# Fitting a helical minibinder to a phosphoribosyltransferase domain

A surface that mixes charged side chains, hydrocarbon and exposed backbone poses a problem of compensation: a partner must cover the nonpolar parts while replacing the water it strips from the polar ones. A helical minibinder of 91 residues faced such a surface on a phosphoribosyltransferase domain-containing protein. All structures were modelled, and every effect on binding came from computation, not experiment.

Target sequence: MVYYSYEEFDKDIRDLAKKINENFKPDAFVAIARGGLTAGHFLATIFKSRNLFALNSVHYDDTKKLDEVEIFNMPDLSSYKRVVLVDDMIDSGESMVEIYKVLTKKYPKIEFKIATLFFKERALIKPDFTVKEANEWIEFFWENDTFESKI

Starting binder: SPSRRRYHDRLIRMIRRMAETLMEQLRKVEEEGGGGASPEELEELKRLYEEFLKAFDEFKDNPYDEDEDELFDRTMRLARKILRRIQRLLR

Predicted complex (target, then binder):
Amino acid sequence: MVYYSYEEFDKDIRDLAKKINENFKPDAFVAIARGGLTAGHFLATIFKSRNLFALNSVHYDDTKKLDEVEIFNMPDLSSYKRVVLVDDMIDSGESMVEIYKVLTKKYPKIEFKIATLFFKERALIKPDFTVKEANEWIEFFWENDTFESKI
Amino acid sequence: SPSRRRYHDRLIRMIRRMAETLMEQLRKVEEEGGGGASPEELEELKRLYEEFLKAFDEFKDNPYDEDEDELFDRTMRLARKILRRIQRLLR
């Protein structure tokens, strides 16, 4: 397990924004909640864009619906042409493939690109923009926000 | 319609990249996992890859079919099955 600090994130998110800006002129960002929310917020801020949206996805483990992904809270993207989908990492790629399919079907005129902080070599897909490979379990600095009481 | 063709073409590009990734991983199993993977396991994995390519061909050939979502889902189920078996064999 590797701790991912704010200082590392600050450097990486600027590198990610630079890669996006050099190759794609996004007019909106969609963060995949929750993992993509931090990166999406910082990217939108760096681009000085107020066109930041989120959507939710849930990977069902129901015996009737094996390995199914449900997507909800879909934003209205009809006003945009170039949209970046933002997540922290692509692990297997199964969820992102389904998200990409649903969005591209609903908005066939929008060009969607995928941006993440981390990728895995053995995932089904690679993001269009990414910073570095995950070789171990990542503990993100923003995941330590739970309240606990101790006796 | 042009919108449906555009959608279909984008999915084709995504699946093509998946096919390349899976082929690369399959080669690693042949080279690195040969000591841990039986000939039967390797042959079944290659058969699954051929099934995946056939499903992908069927998806590519049917851009306006009512069953497009089912063709996509079948292709993805095969890709996922191959990936999971590769990951087991490369451990």
């Amino acid at each position: 397990m590797v701790y991912y600090s704010y200082e590392e994130f600050d450097k990486d998110i600027r590198d990610l924004a630079k890669k996006i800006n050099e190759n794609f002129k996004p007019d909106a960002f969609v963060a995949i909640a929750r993992g993509g929310l931090t990166a999406g917020h910082f990217l939108a801020t760096i681009f000085k864009s107020r066109n930041l949206f989120a959507l939710n996805s849930v990977h069902y483990d129901d015996t009737k619906k094996l390995d199914e992904v449900e997507i909800f809270n879909m934003p209205d993207l009809s006003s945009y042409k170039r949209v970046v989908l933002v997540d922290d990492m692509i692990d297997s790629g199964e969820s992102m493939v389904e998200i990409y399919k649903v969005l591209t079907k609903k908005y066939p005129k929008i060009e969607f690109k995928i941006a993440t902080l981390f990728f895995k070599e053995r995932a089904l897909i690679k993001p269009d923009f990414t910073v570095k490979e995950a070789n171990e379990w990542i503990e993100f600095f923003w995941e330590n926000d739970t309240f606990e009481s101790k006796i | 319609s042009p919108s449906r063709r555009r959608y279909h073409d984008r999915l084709i590009r995504m699946i093509r990249r998946m096919a390349e990734t899976l082929m690369e991983q399959l080669r690693k199993v042949e080279e690195e996992g040969g000591g841990g993977a039986s000939p039967e396991e390797l042959e079944e994995l290659k058969r699954l890859y051929e099934e995946f390519l056939k499903a992908f061909d069927e998806f590519k050939d049917n851009p306006y079919d009512e069953d497009e979502d089912e063709l996509f889902d079948r292709t993805m189920r095969l890709a996922r099955k191959i990936l999971r078996r590769i990951q087991r064999l490369l451990r």

The binder's first and third helices lay against a target helix containing Val97, Tyr100 and Lys101, and against the loop from Glu121 to Asp128. Below, residues numbered 91 or higher are the target's; lower numbers are the binder's unless marked otherwise. Each trial modified the current lead and was compared with it.

## Trial 1: Asp69Gly/Leu90Trp

In the third helix, Asp69 formed salt bridges with the target's Lys101 and Lys105, and Leu90 rested on Arg122. The variant ranked higher and became the current lead. Gly69 made no lasting contact, while Trp90 stayed on Arg122. An indole suits arginine's flat, cationic group and may have outweighed the lost ion pairs, although neither mutation was tested alone.

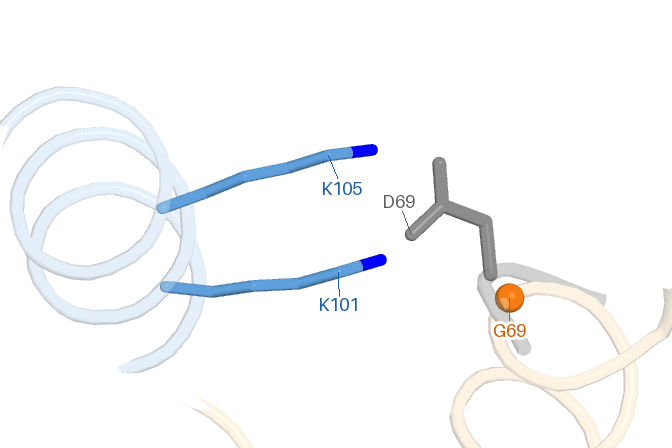
Asp69Gly near the target's Lys101 and Lys105, with the old side chain gray, the new one orange and target residues blue. Each close-up shows one of several predicted models, with close polar atoms joined by dashes; the text counts only contacts that most of the models share.

## Trial 2: Met18Ser/Leu83Phe

Met18, in the first helix, touched the target's Leu124; Leu83, in the third, nestled among Ser92, Arg122, Ala123 and Leu124. A large predicted loss followed. Ser18 still reached Leu124, and Phe83 exchanged Arg122 for Glu94. Serine may have offered too little hydrocarbon, or the rigid ring may have fitted poorly.

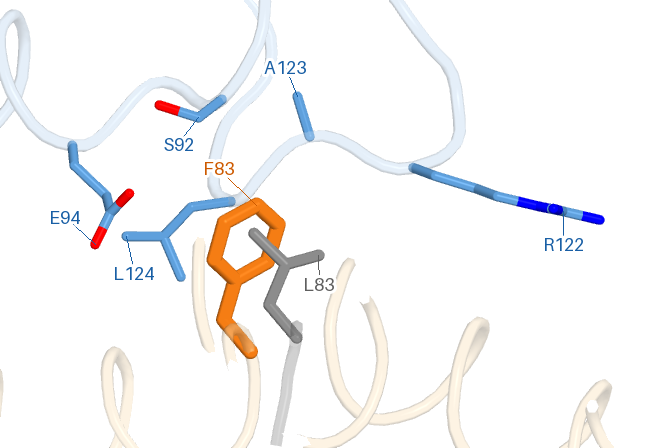
Leu83Phe among the target's Ser92, Glu94, Arg122, Ala123 and Leu124.

## Trial 3: Arg17Lys/Met18Ala/Arg80His/Arg84Phe

Arg17 engaged the target's Asp128 and Lys126 backbone, and Met18 touched Leu124. Arg80 paired with the target's Asp67 and Glu94, and Arg84 with Glu94. This combination ranked far lower. Lys17 kept only Asp128, Ala18 still met Leu124, His80 made no salt bridge, and Phe84 lost steady contact. Withdrawing positive charge from an acidic patch was a plausible cost.

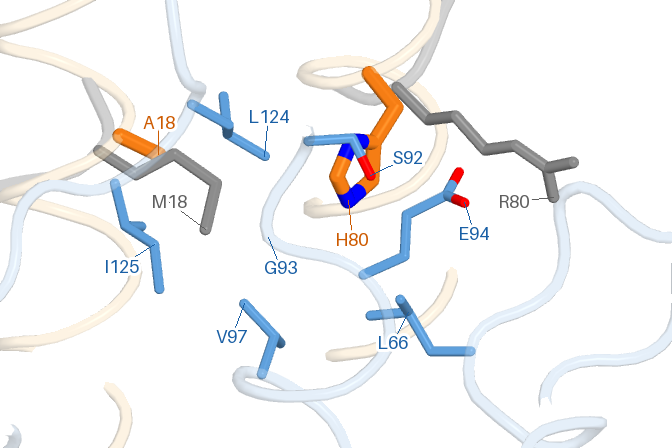
Arg80His and Met18Ala near the target's Glu94, Val97 and Leu124.

## Trial 4: Arg10Tyr/Met14Leu/Lys28Asn/Arg84Lys

Arg10 lay against the target's Thr104 and Glu111, hydrogen-bonding to the backbone of Pro108 and Ile110. Met14 covered Val97 and Tyr100, while Lys28 paired with Glu121 and Arg84 with Glu94. Predicted binding was much worse. Tyr10 lost the backbone bonds, Leu14 kept its neighbours, Asn28 made a neutral hydrogen bond, and Lys84 switched to the target's Asp67. Weakened polar anchoring may have been responsible.

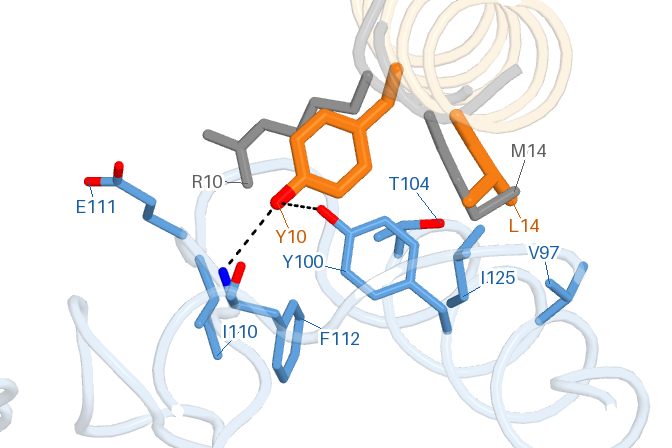
Arg10Tyr and Met14Leu beside the target's Val97, Tyr100, Thr104 and Ile110.

## Trial 5: Leu11Met

Leu11, in the first helix, sat against the target's Tyr100 and Lys101. The mutation brought a predicted gain and was carried forward. Met11 kept the same partners, while Met14 now reached Ile125 and Thr21 reached Leu124. The flexible, unbranched chain probably let the helix settle more closely.

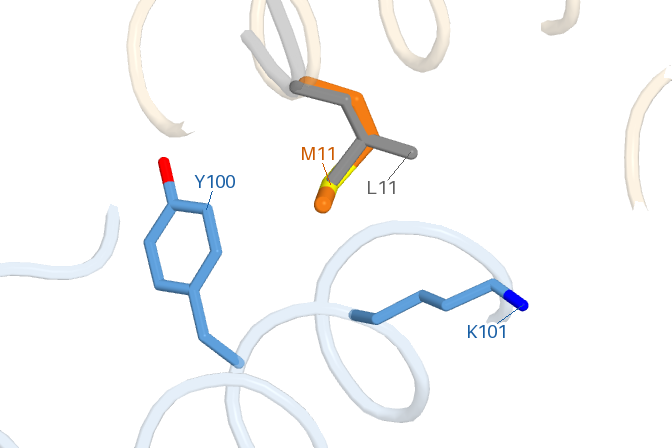
Leu11Met against the target's Tyr100 and Lys101.

## Trial 6: Ser3Ala/Leu22Val

Ser3 touched the target's Pro108, and Leu22 only grazed Leu124. The ranking was essentially unchanged, so the current lead stood. Ala3 remained on Pro108 and Val22 lost contact, suggesting that the original side chains contributed little.

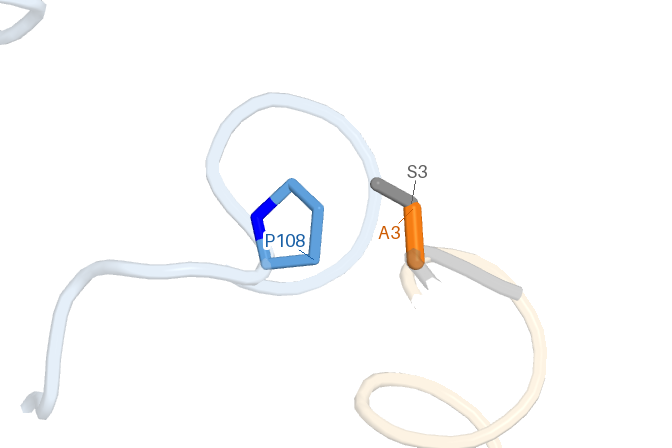
Ser3Ala beside the target's Pro108.

## Trial 7: Met11Phe/Trp90Glu

Met11 contacted the target's Tyr100 and Lys101, and Trp90 covered Arg122. The pair ranked far worse. Phe11 extended to Thr104 and Lys105, but Arg6, Tyr7 and Arg10 lost contacts, as though the ring had wedged the helix outward. Glu90 merely brushed Arg122 despite their opposite charges. Either mutation could have accounted for the loss.

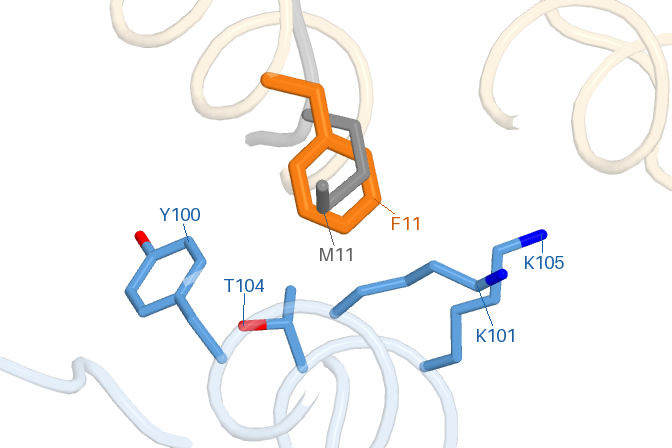
Met11Phe near the target's Tyr100, Lys101, Thr104 and Lys105.

## Trial 8: Arg10Glu/Thr21Ile/Gln25Lys/Arg80Lys

Arg10 bonded to the target backbone at Pro108 and Ile110, as Gln25 did at Glu121 and Ala123. Thr21 touched Leu124, and Arg80 paired with the target's Asp67 and Glu94. The predicted loss was large. Glu10 bonded to Tyr100 instead, Ile21 skimmed the loop, Lys25 lost Ala123, and Lys80 formed no salt bridge. A carboxylate cannot donate to backbone carbonyls, which offered one likely cause among several.

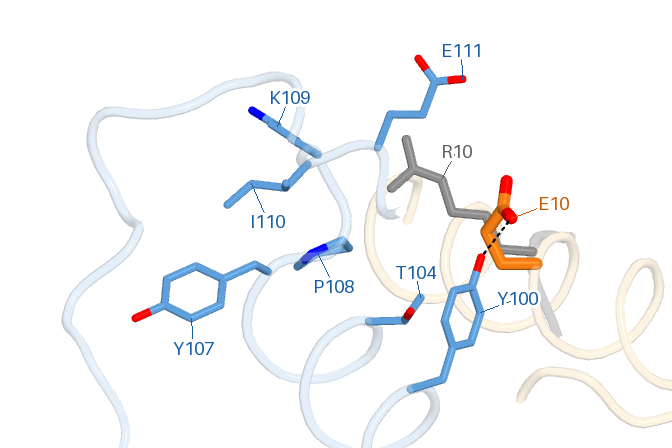
Arg10Glu near the target's Tyr100, Thr104, Pro108 and Ile110.

## Trial 9: Asp73Glu

Asp73, in the third helix, had no persistent target contact in the current lead. Lengthening it made little predicted difference, and the mutation was not kept. Glu73 found no steady partner either.

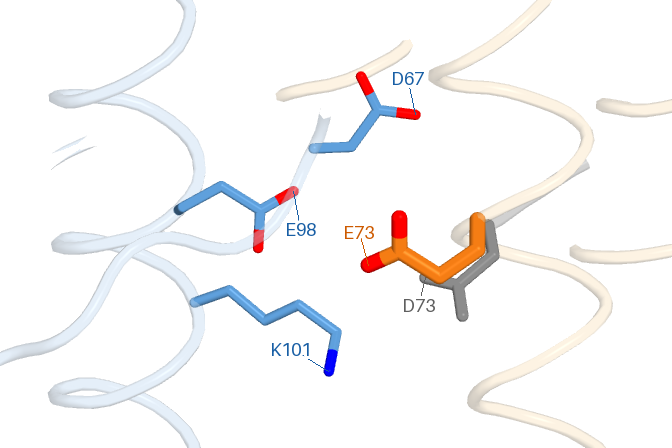
Asp73Glu near the target's Asp67, Glu98 and Lys101.

## Trial 10: Tyr7Thr

Tyr7, early in the first helix, spanned the target's Lys101, Thr104 and Lys105. Its replacement ranked far lower. Thr7 gained a hydrogen bond to the Thr104 backbone but no longer reached Lys101. That bond apparently could not replace a broad ring lying over the lysines' hydrocarbon stems.

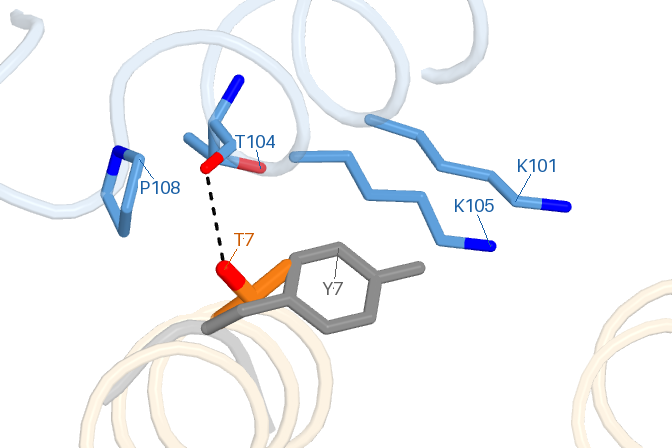
Tyr7Thr beside the target's Lys101, Thr104, Lys105 and Pro108.

## Trial 11: Met14Arg/Thr21Tyr

Met14 occupied a patch formed by the target's Val97, Tyr100 and Ile125, while Thr21 met Leu124. The variant was predicted to bind far worse, and no reliable bound arrangement emerged. Burying a charge at position 14 would be costly, although the bulk of Tyr21 might also have interfered.

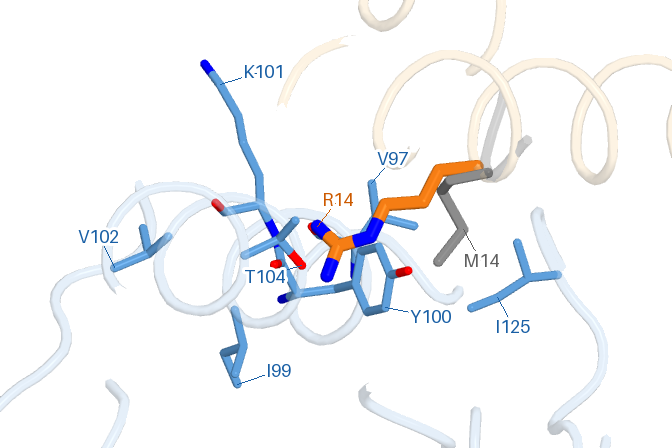
Met14Arg near the target's Val97, Tyr100 and Ile125, with the variant laid onto the earlier design's pose.

## Trial 12: Ser3Asp/Met18Asp

Ser3 bordered the target's Pro108, and Met18 leaned on Leu124. This design ranked much worse, and its placement on the target was uncertain. Asp18 was the likelier cause, since a carboxylate would give up water there to face hydrocarbon.

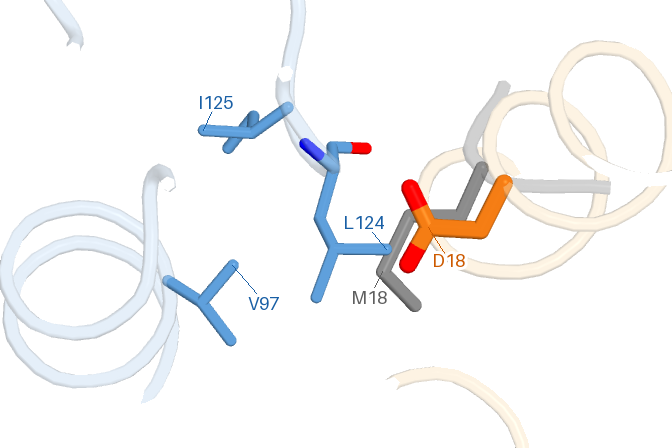
Met18Asp near the target's Val97, Leu124 and Ile125.

## Trial 13: Tyr7Phe/Met18Ile/Met76Tyr/Gln87Arg

Tyr7 covered the target's Lys101, Thr104 and Lys105; Met18 touched Leu124, Met76 touched Val97, and Gln87 bonded to the Arg122 backbone. The variant ranked better and became the current lead.

Phe7 preserved the ring's contacts without the hydroxyl, and Ile18 bridged Val97 and Leu124. Tyr76 lay across Val97, Glu98 and Leu124, hydrogen-bonding to Glu98 and the Glu94 backbone. Arg87 retained the Arg122 bond and engaged Asp91 through a salt bridge and a backbone hydrogen bond. Fuller nonpolar coverage with matched polar groups probably helped, but no single mutation could be credited.

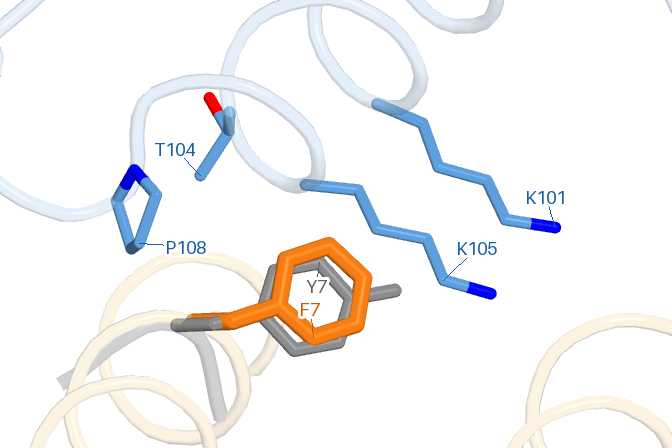
Tyr7Phe against the target's Lys101, Thr104, Lys105 and Pro108.

## Trial 14: Phe72Tyr

Phe72, in the third helix, rested on the target's Lys101. With a hydroxyl added, the design ranked about level, and the current lead was retained. Tyr72 made the same contact, its hydroxyl finding no target partner.

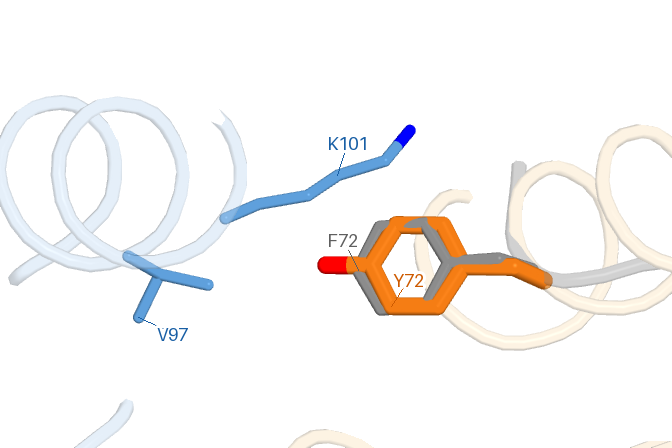
Phe72Tyr beside the target's Val97 and Lys101.

## Trial 15: Ser3Asp/Gln25Met/Lys28Arg/Trp90Phe

Ser3 grazed the target's Pro108, Gln25 bonded to the Glu121 and Ala123 backbone, Lys28 paired with Glu121, and Trp90 covered Arg122. Predicted binding hardly changed, and these mutations were not adopted. Met25 lost the backbone bonds but stayed on Arg122, while Arg28 and Phe90 preserved their predecessors' roles. Asp3, now against Pro108, seemed tolerable, which further implicated Asp18 in trial 12.

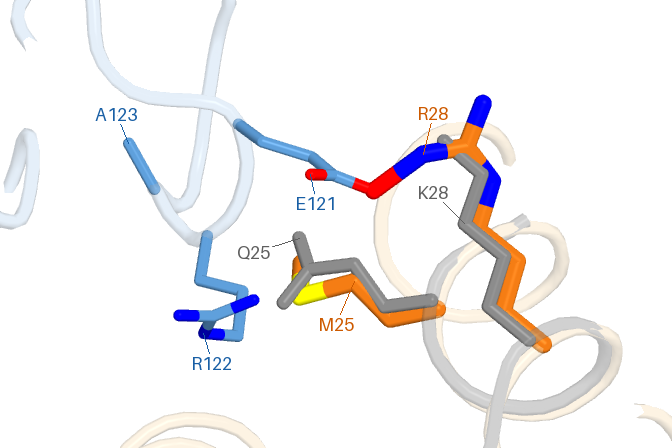
Gln25Met and Lys28Arg beside the target's Glu121, Arg122 and Ala123.

## Trial 16: Arg17Glu/Tyr76Val/Arg80Ser/Leu83Phe

Arg17 paired with the target's Asp128, and Arg80 with its Asp67 and Glu94. Tyr76 reached from Glu94 to Leu124, and Leu83 fitted between Ser92 and the loop. The result was a large predicted loss. Glu17 and Ser80 formed no salt bridges, Val76 kept only Val97, and Phe83 again lost Arg122. These losses probably compounded.

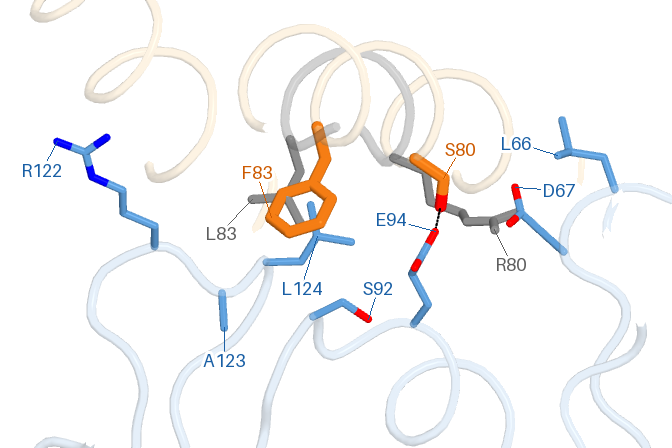
Leu83Phe and Arg80Ser near the target's Asp67, Ser92, Glu94 and Leu124.

## What the target wants from a binder

The best design came from trial 13 and carried Tyr7Phe/Leu11Met/Met18Ile/Asp69Gly/Met76Tyr/Gln87Arg/Leu90Trp. It ranked far above the start, with a confidently modelled interface.

Final binder: SPSRRRFHDRMIRMIRRIAETLMEQLRKVEEEGGGGASPEELEELKRLYEEFLKAFDEFKDNPYDEDEGELFDRTYRLARKILRRIRRLWR

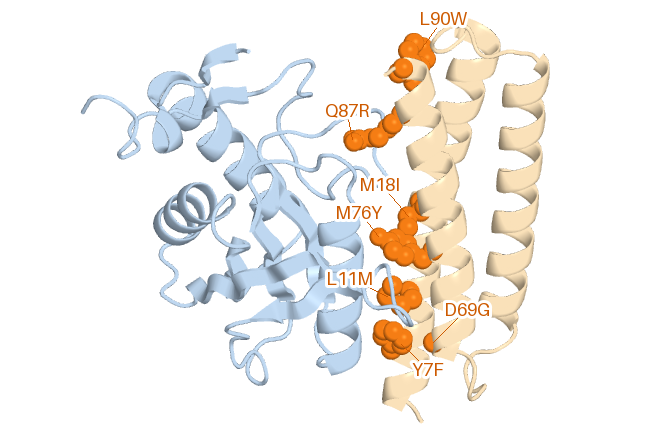
The final complex, with the target pale blue, the binder pale orange and side chains that differ from the start as orange spheres.

The predictions favored a nonpolar centre over the target's Val97, Tyr100, Lys101 and Leu124. The clearest evidence supported an aromatic ring at binder position 7 and methionine at 11. Combined mutations pointed to methionine at 14, isoleucine at 18, tyrosine at 76 and leucine at 83, with an aromatic at 90 covering Arg122.

Around that centre, they favored arginines: at 10 for the backbone near Pro108, at 17 for Asp128, at 80 and 84 for the acidic patch around Glu94, and at 87 for Asp91. Positions 3, 22, 72 and 73 tolerated the changes tried.

The predictions argued against shrinking position 7 to threonine. Less directly, they warned against charge at 14 or 18, small residues at 18, phenylalanine at 11 or 83, and replacing Arg10 or Arg80.